# Design review: a minibinder against bovine interleukin-3

## The starting design and how it sat

The target was interleukin-3 from Bos taurus, and the binder was a helical minibinder of 85 residues. Every structure and outcome described here came from a model's prediction, and none from an experiment.

Target sequence: APQAKGLPVVTSRTPYSMLMKEIMDDLKKITPSPEGSLNSDEKNFLTKESLLQANLKVFMTFATDTFGSDSKIMKNLKEFQPVLPTATPTEDPIFIENKNLGDFRMKLEEYLVIIRNYLKSKNIWFS

Starting design: MSESDEERLLRLLYEAIQEARRNKNSSGAQGLAQFLERYYQPVKNGQVSRELIQRLRLMLRQMYRAFKEYESFRRLLAFVERQVQ

The binder laid its second and third helices against a largely acidic surface surrounding the target's Phe45 and Phe95. On helix 3, Leu58 and Met59 covered target Phe45, Met63 and Phe67 met target Phe95, and Gln62 reached both rings. Around them, binder Arg38, Arg55, Arg61 and Arg65 formed salt bridges. On helix 2, Ser27 held the target loop at Asn98.

Each candidate carried one or more swaps in the binder and was compared with the template, meaning the best design up to that point.

## Helix 2 beside the target's Glu97 and Asn98

The first candidate was p.Gly28Asp, at a glycine that only grazed target Glu97 and Asn98. It came out far behind in the prediction. Asp28 hydrogen-bonded to the backbone of target Asn98, but binder Ser27 lost its backbone-mediated bonds to that residue. The new carboxylate also sat near target Glu97, a repulsion that apparently went uncompensated in this setting.

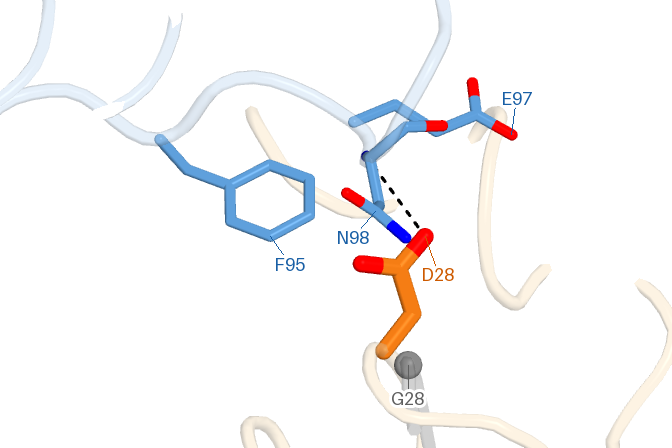
Close-up of p.Gly28Asp, with the old binder laid onto the new pose, the old residue in gray, the new one in orange, and target Phe95, Glu97 and Asn98 in blue. Each close-up shows one of several predicted models, with close polar atoms joined by dashes; the text goes by what most predictions agree on, which may be fewer bonds.

In p.Gly28Asp + p.Arg61Gln, the same swap was combined with replacement of the arginine that paired with target Asp41. Predicted affinity was much lower. The model could not place this binder reliably, leaving no contacts to interpret, although both swaps made it more negative opposite an acidic surface.

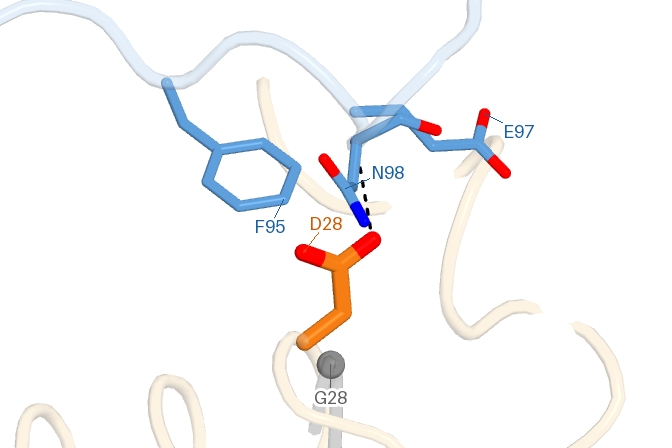
The p.Gly28Asp swap near target Phe95, Glu97 and Asn98, with the old binder superposed on the new pose.

The swap p.Gly28Ala added just a methyl group where glycine had skirted target Glu97 and Asn98. It was predicted to be deleterious. Ala28 rested against target Glu97, while binder Ser27 exchanged its bond to the Asn98 backbone for another hydrogen bond to the same target residue. Even an uncharged side chain here seemed to shift how the helix met the loop.

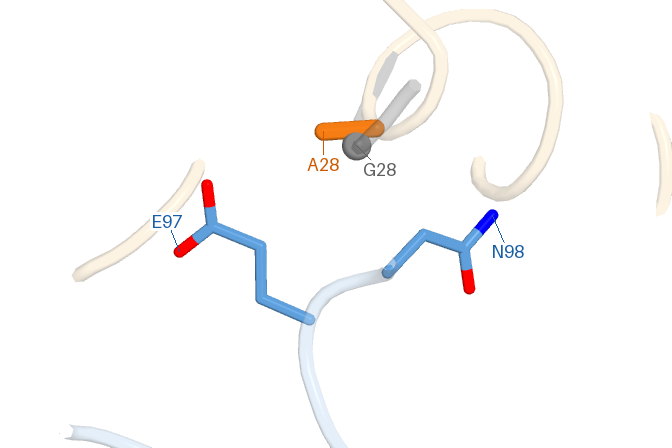
The p.Gly28Ala swap beside target Glu97 and Asn98.

## Helix 3 across the centre of the site

The candidate p.Arg65His altered an arginine that bridged target Glu42 and Asp103 while lying near the like-charged Lys107. It was expected to be a much weaker binder, and no dependable pose emerged. Histidine is shorter and mostly uncharged, so it probably could not span those acids.

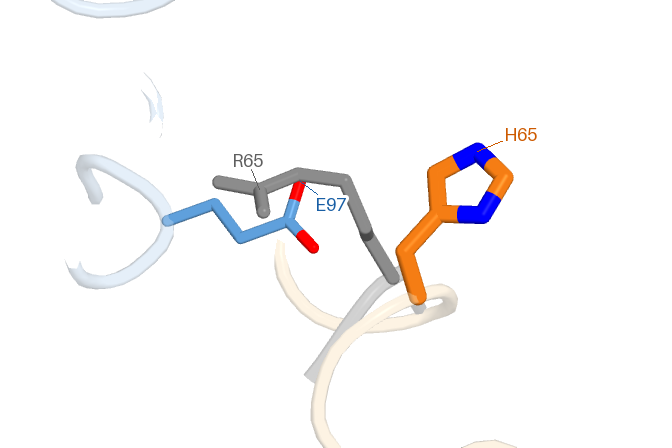
The p.Arg65His swap and target Glu97, with the old binder overlaid on the new pose.

With p.Gln62Lys, the change fell on a glutamine that contacted target Asp41, Glu42, Phe45, Ile94 and Phe95 and hydrogen-bonded to the backbone at Pro93 and Phe95. Predicted affinity was lower. Lys62 stayed on target Phe45 but turned to form a salt bridge with Glu91 and a bond to the Asp92 backbone. The new ion pair seemingly did not repay the loss of central packing.

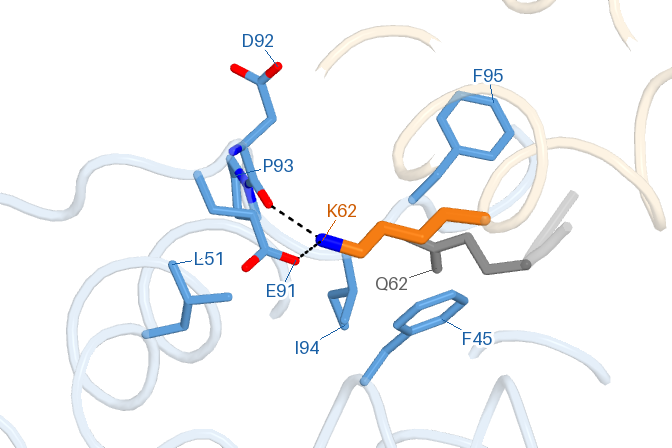
The p.Gln62Lys swap among target Phe45 and the loop from Glu91 to Phe95.

Next, p.Ala66Ile enlarged an alanine that scarcely reached target Glu97. This candidate came out ahead in the prediction and became the template. Ile66 packed against target Phe95 and Glu97, suggesting that it filled spare room beside the aromatic ring with nonpolar surface.

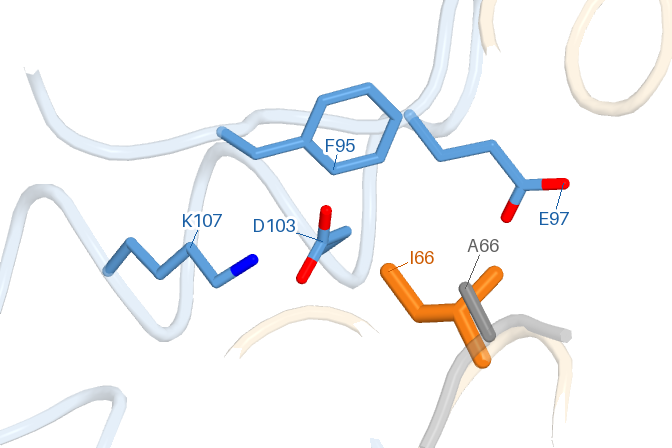
The p.Ala66Ile swap with target Phe95, Glu97, Asp103 and Lys107.

## Around the target's Phe45 and Phe95

The pair p.Gln62Tyr + p.Met63Glu replaced the central glutamine and a methionine lying on target Phe95. It was predicted to be strongly deleterious, and the binder's placement was uncertain. A bulky ring in the centre or a carboxylate against target Phe95 could each have been responsible.

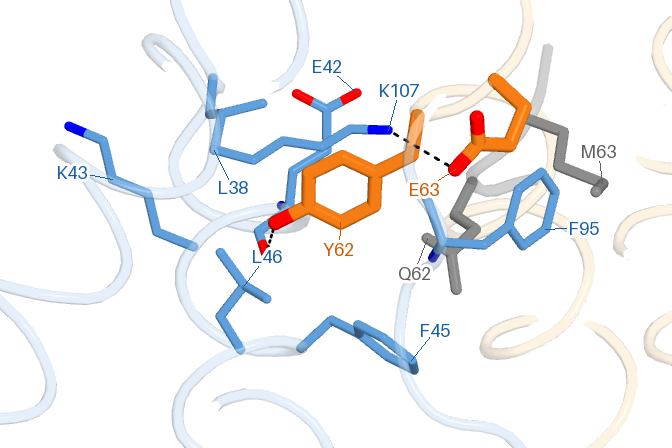
The swaps p.Gln62Tyr + p.Met63Glu, with target residues including Glu42, Phe45 and Phe95.

In p.Ser27Thr + p.Met63Trp, that methionine changed along with the serine that bonded to target Asn98 and leaned on Lys99. The prediction put this candidate far behind, again without a trustworthy pose. Tryptophan may have been too large for the space at target Phe95, but its effect could not be separated from that of threonine.

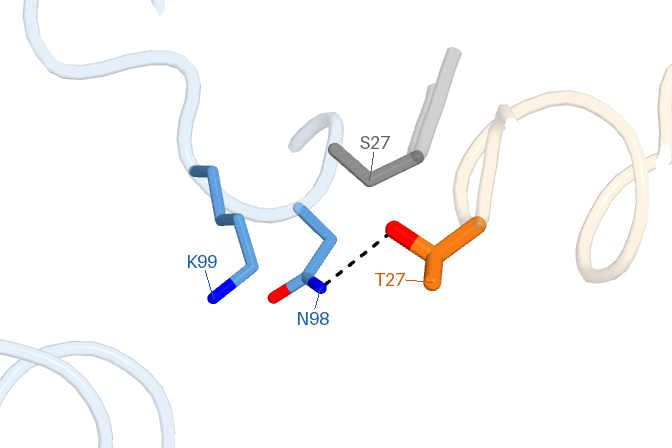
The p.Ser27Thr swap next to target Asn98 and Lys99.

The swap p.Met59Ile exchanged a flexible side chain on target Phe45 and Asp92 for a branched one. It was predicted to be neutral and was not carried forward. Ile59 retained both partners, and binder Phe35 and Tyr39 gained packing on target Asp92, perhaps offsetting losses that included the salt bridge from binder Arg38.

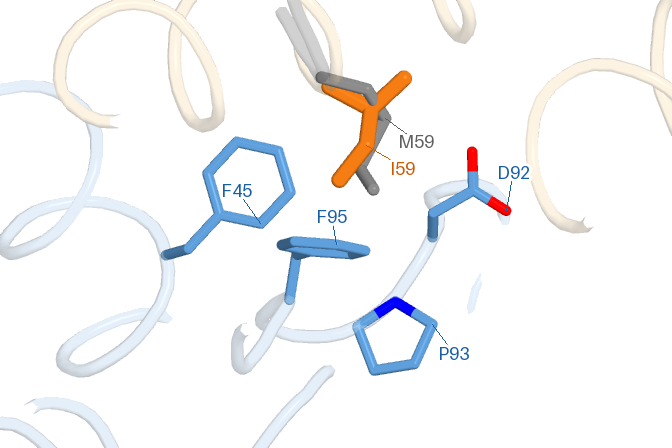
The p.Met59Ile swap with target Phe45, Asp92, Pro93 and Phe95.

The candidate p.Arg61Tyr + p.Ile66His changed the salt-bridge partner of target Asp41 and the isoleucine on target Phe95 and Glu97. Its predicted affinity was far lower. Tyr61 still touched target Asp41 but lacked the charge pairing, and binder Arg38 lost its bridge to target Asp92. His66 kept the isoleucine's partners and hydrogen-bonded to target Glu97 and Asp103. Those bonds apparently counted for less than what was surrendered, though neither swap could be blamed individually.

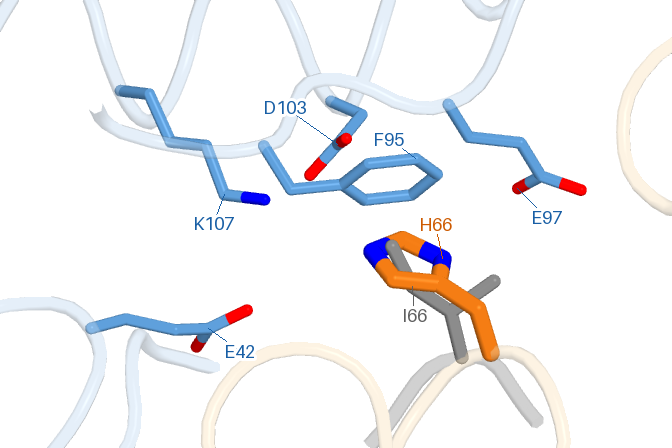
The p.Ile66His swap amid target Glu42, Phe95, Glu97, Asp103 and Lys107.

## The target loop from Phe95 to Lys99

With p.Ser27His, a ring replaced the serine that bonded to target Asn98 and touched Lys99. Predicted affinity was essentially unchanged, so the template kept serine. His27 lay against both target residues without the hydrogen bonds, which suggested that those bonds were replaceable.

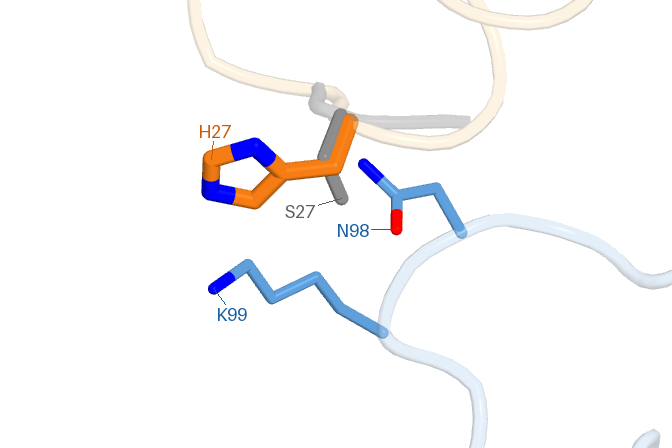
The p.Ser27His swap beside target Asn98 and Lys99.

The pair p.Met63Phe + p.Phe67Trp enlarged residues that both rested on target Phe95. The result was expected to be a much weaker binder, and the model found no convincing arrangement for it. Crowding around the target ring was plausible, but there were no contacts to confirm it.

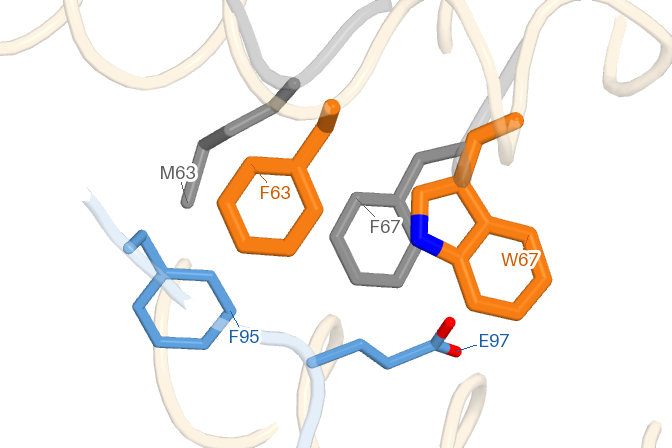
The swaps p.Met63Phe + p.Phe67Trp near target Phe95 and Glu97.

## Binder position 62 and its surroundings

In p.Ser27Ala + p.Gln62Glu, the serine at target Asn98 lost its hydroxyl, and the glutamine between target Phe45 and Phe95 became an acid. This candidate fell far behind in the prediction. Ala27 still touched target Asn98 and Lys99. Glu62 paired with target Lys107, but sat close to the negative Glu42 and lost hold of Ile94 and Phe95, while binder Leu58 left target Phe45. Since position 27 had tolerated histidine, glutamate was the likelier cause, although it was not tested alone.

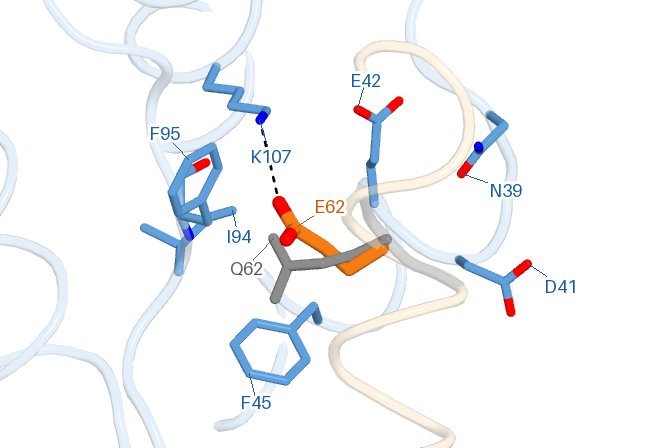
The p.Gln62Glu swap with target residues including Glu42, Phe45, Phe95 and Lys107.

The swap p.Gln62Ile put a hydrocarbon in place of the same glutamine, which in this template bonded to the backbone of target Phe95. It was predicted to be slightly beneficial, and Ile62 joined Ile66 in the template. Isoleucine kept the packing on target Asp41, Glu42 and Phe45 but gave up Ile94 and Phe95. The contacts alone did not explain the gain; avoiding the cost of burying a polar amide may have helped.

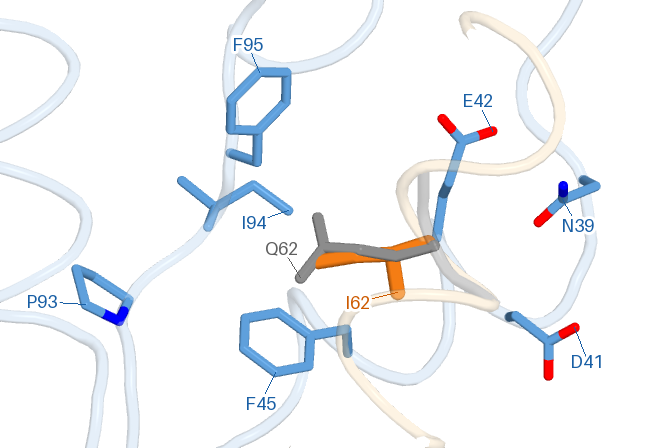
The p.Gln62Ile swap with target residues including Asp41, Glu42, Phe45 and Phe95.

On this template, p.Met59Ile again replaced the methionine touching target Phe45 and Asp92. Predicted affinity was much lower. Ile59 held only target Phe45, and binder Ile62 slipped off target Asp41. The same swap had been neutral beside Gln62, so rigid, branched side chains a helical turn apart may have left too little freedom to fit the surface.

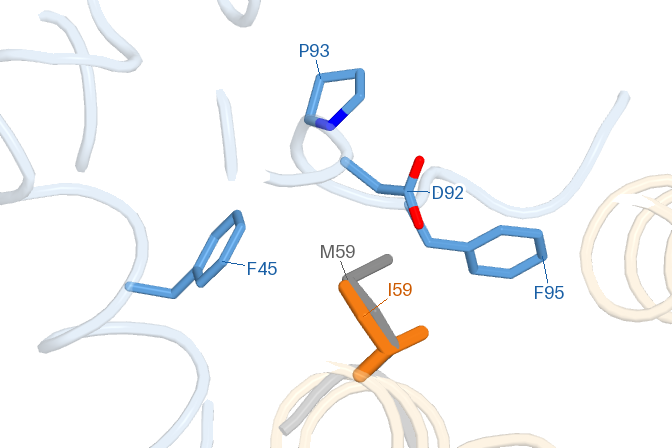
The p.Met59Ile swap facing target Phe45, Asp92, Pro93 and Phe95.

The candidate p.Gly28Asp + p.Ile62Gln changed the glycine near target Glu97 and Asn98 and restored glutamine where isoleucine met target Asp41, Glu42 and Phe45. It came out far behind in the prediction, with no reliable pose. Because glutamine and isoleucine had differed only slightly, Asp28 probably accounted for most of the loss.

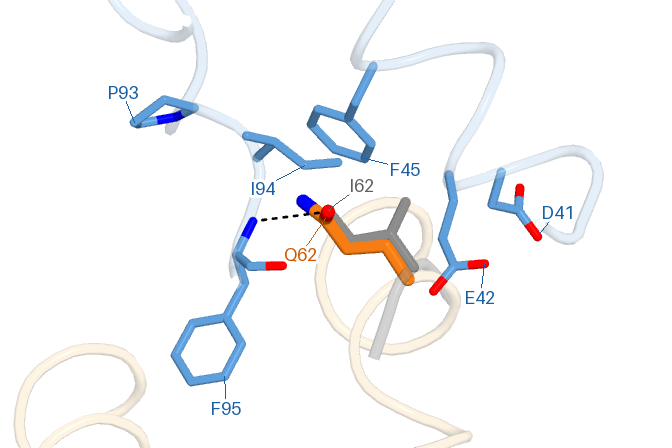
The p.Ile62Gln swap with target Asp41, Glu42, Phe45, Pro93, Ile94 and Phe95.

With p.Ile62Arg, a long cation replaced the isoleucine on target Asp41, Glu42 and Phe45. The swap was predicted to be strongly deleterious. Arg62 formed a salt bridge with target Glu91 but approached the positive Lys48, and binder Leu58 and Met59 both came away from target Phe45. As with lysine, reaching that acid appeared to cost more valuable packing.

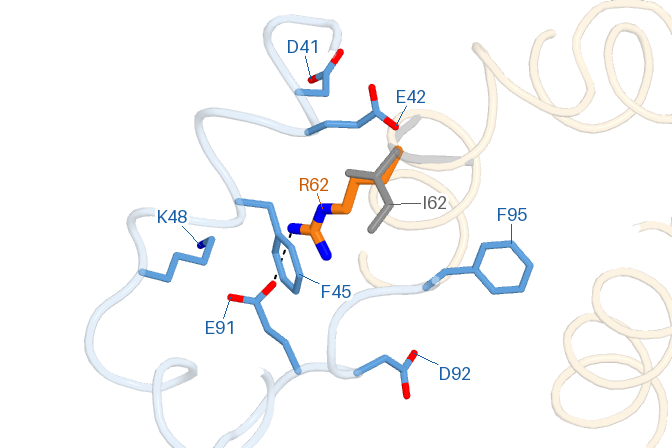
The p.Ile62Arg swap with target residues including Asp41, Phe45, Lys48 and Glu91.

## Helix 2 along the target loop from Asp92 to Asn98

The pair p.Gly28Asp + p.Phe35Arg changed residues in only marginal contact, the glycine with target Glu97 and Asn98 and the phenylalanine with target Asp92. Predicted affinity was higher, and both swaps entered the template. Arg35 lay along target Asp92 and Phe95 and hydrogen-bonded to the backbone of Pro93 and Ile94. Asp28 packed against target Phe95, Glu97 and Asn98 and bonded to the Asn98 backbone, though it remained near the charge of Glu97. Losses included binder Tyr39's bond to target Asp92 and binder Met59's contact with target Phe45.

Arginine may have secured the loop and balanced the added negative charge, making aspartate acceptable. Neither swap was tried alone on this template, however, so the credit belonged to the pair.

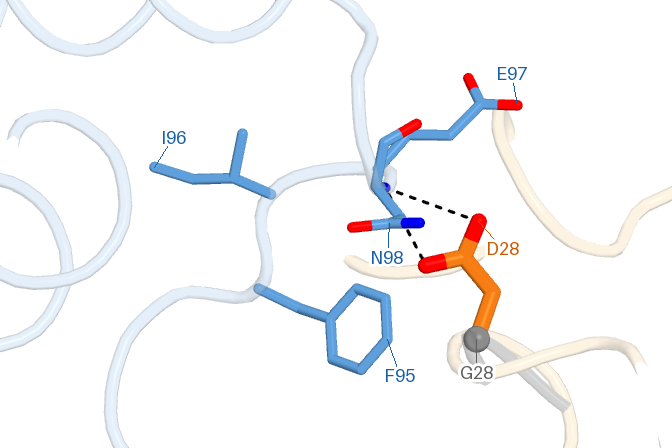
The p.Gly28Asp swap against target Phe95, Ile96, Glu97 and Asn98, with the old binder laid onto the new pose.

## The whole interface

The best design overall carried p.Gly28Asp + p.Phe35Arg + p.Gln62Ile + p.Ala66Ile. It came out far ahead of the starting design in the prediction, with a confidently modelled interface.

Final design: MSESDEERLLRLLYEAIQEARRNKNSSDAQGLAQRLERYYQPVKNGQVSRELIQRLRLMLRIMYRIFKEYESFRRLLAFVERQVQ

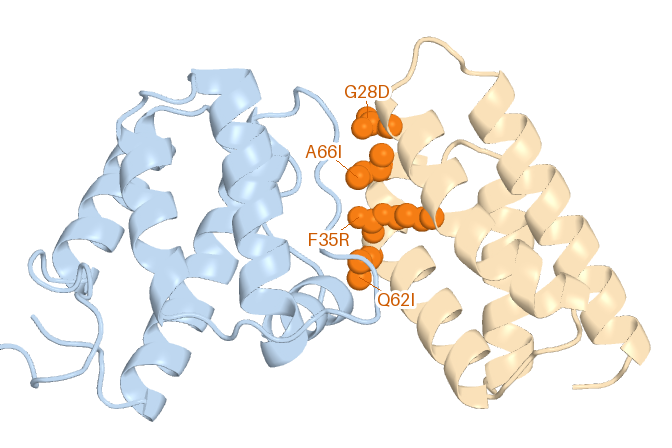
The whole final complex, with the target in pale blue, the binder in pale orange and the side chains that differ from the start as orange spheres.

The predictions favored a nonpolar centre on helix 3, with Leu58 and Ile62 on target Phe45, and Met63, Ile66 and Phe67 on target Phe95. Binder position 62 did best with a medium-sized, uncharged side chain, and every candidate with a charge there fell behind. So did those with larger aromatics at 62, 63 or 67, an acid at 63 or histidine at 66, although these were tried only in pairs. Beside Ile62, flexible methionine was preferred to isoleucine at 59.

Around that centre, the predictions favored arginines facing the target's acids: binder Arg38 at Asp92, Arg61 at Asp41, and Arg65 at Glu42 and Asp103. Candidates that gave up Arg61 or Arg65 fared poorly, whereas binder position 27 accepted either serine or histidine. At binder position 28, glycine was preferred while Phe35 remained, and aspartate was favored only together with Arg35 bonded to the backbone of the target loop.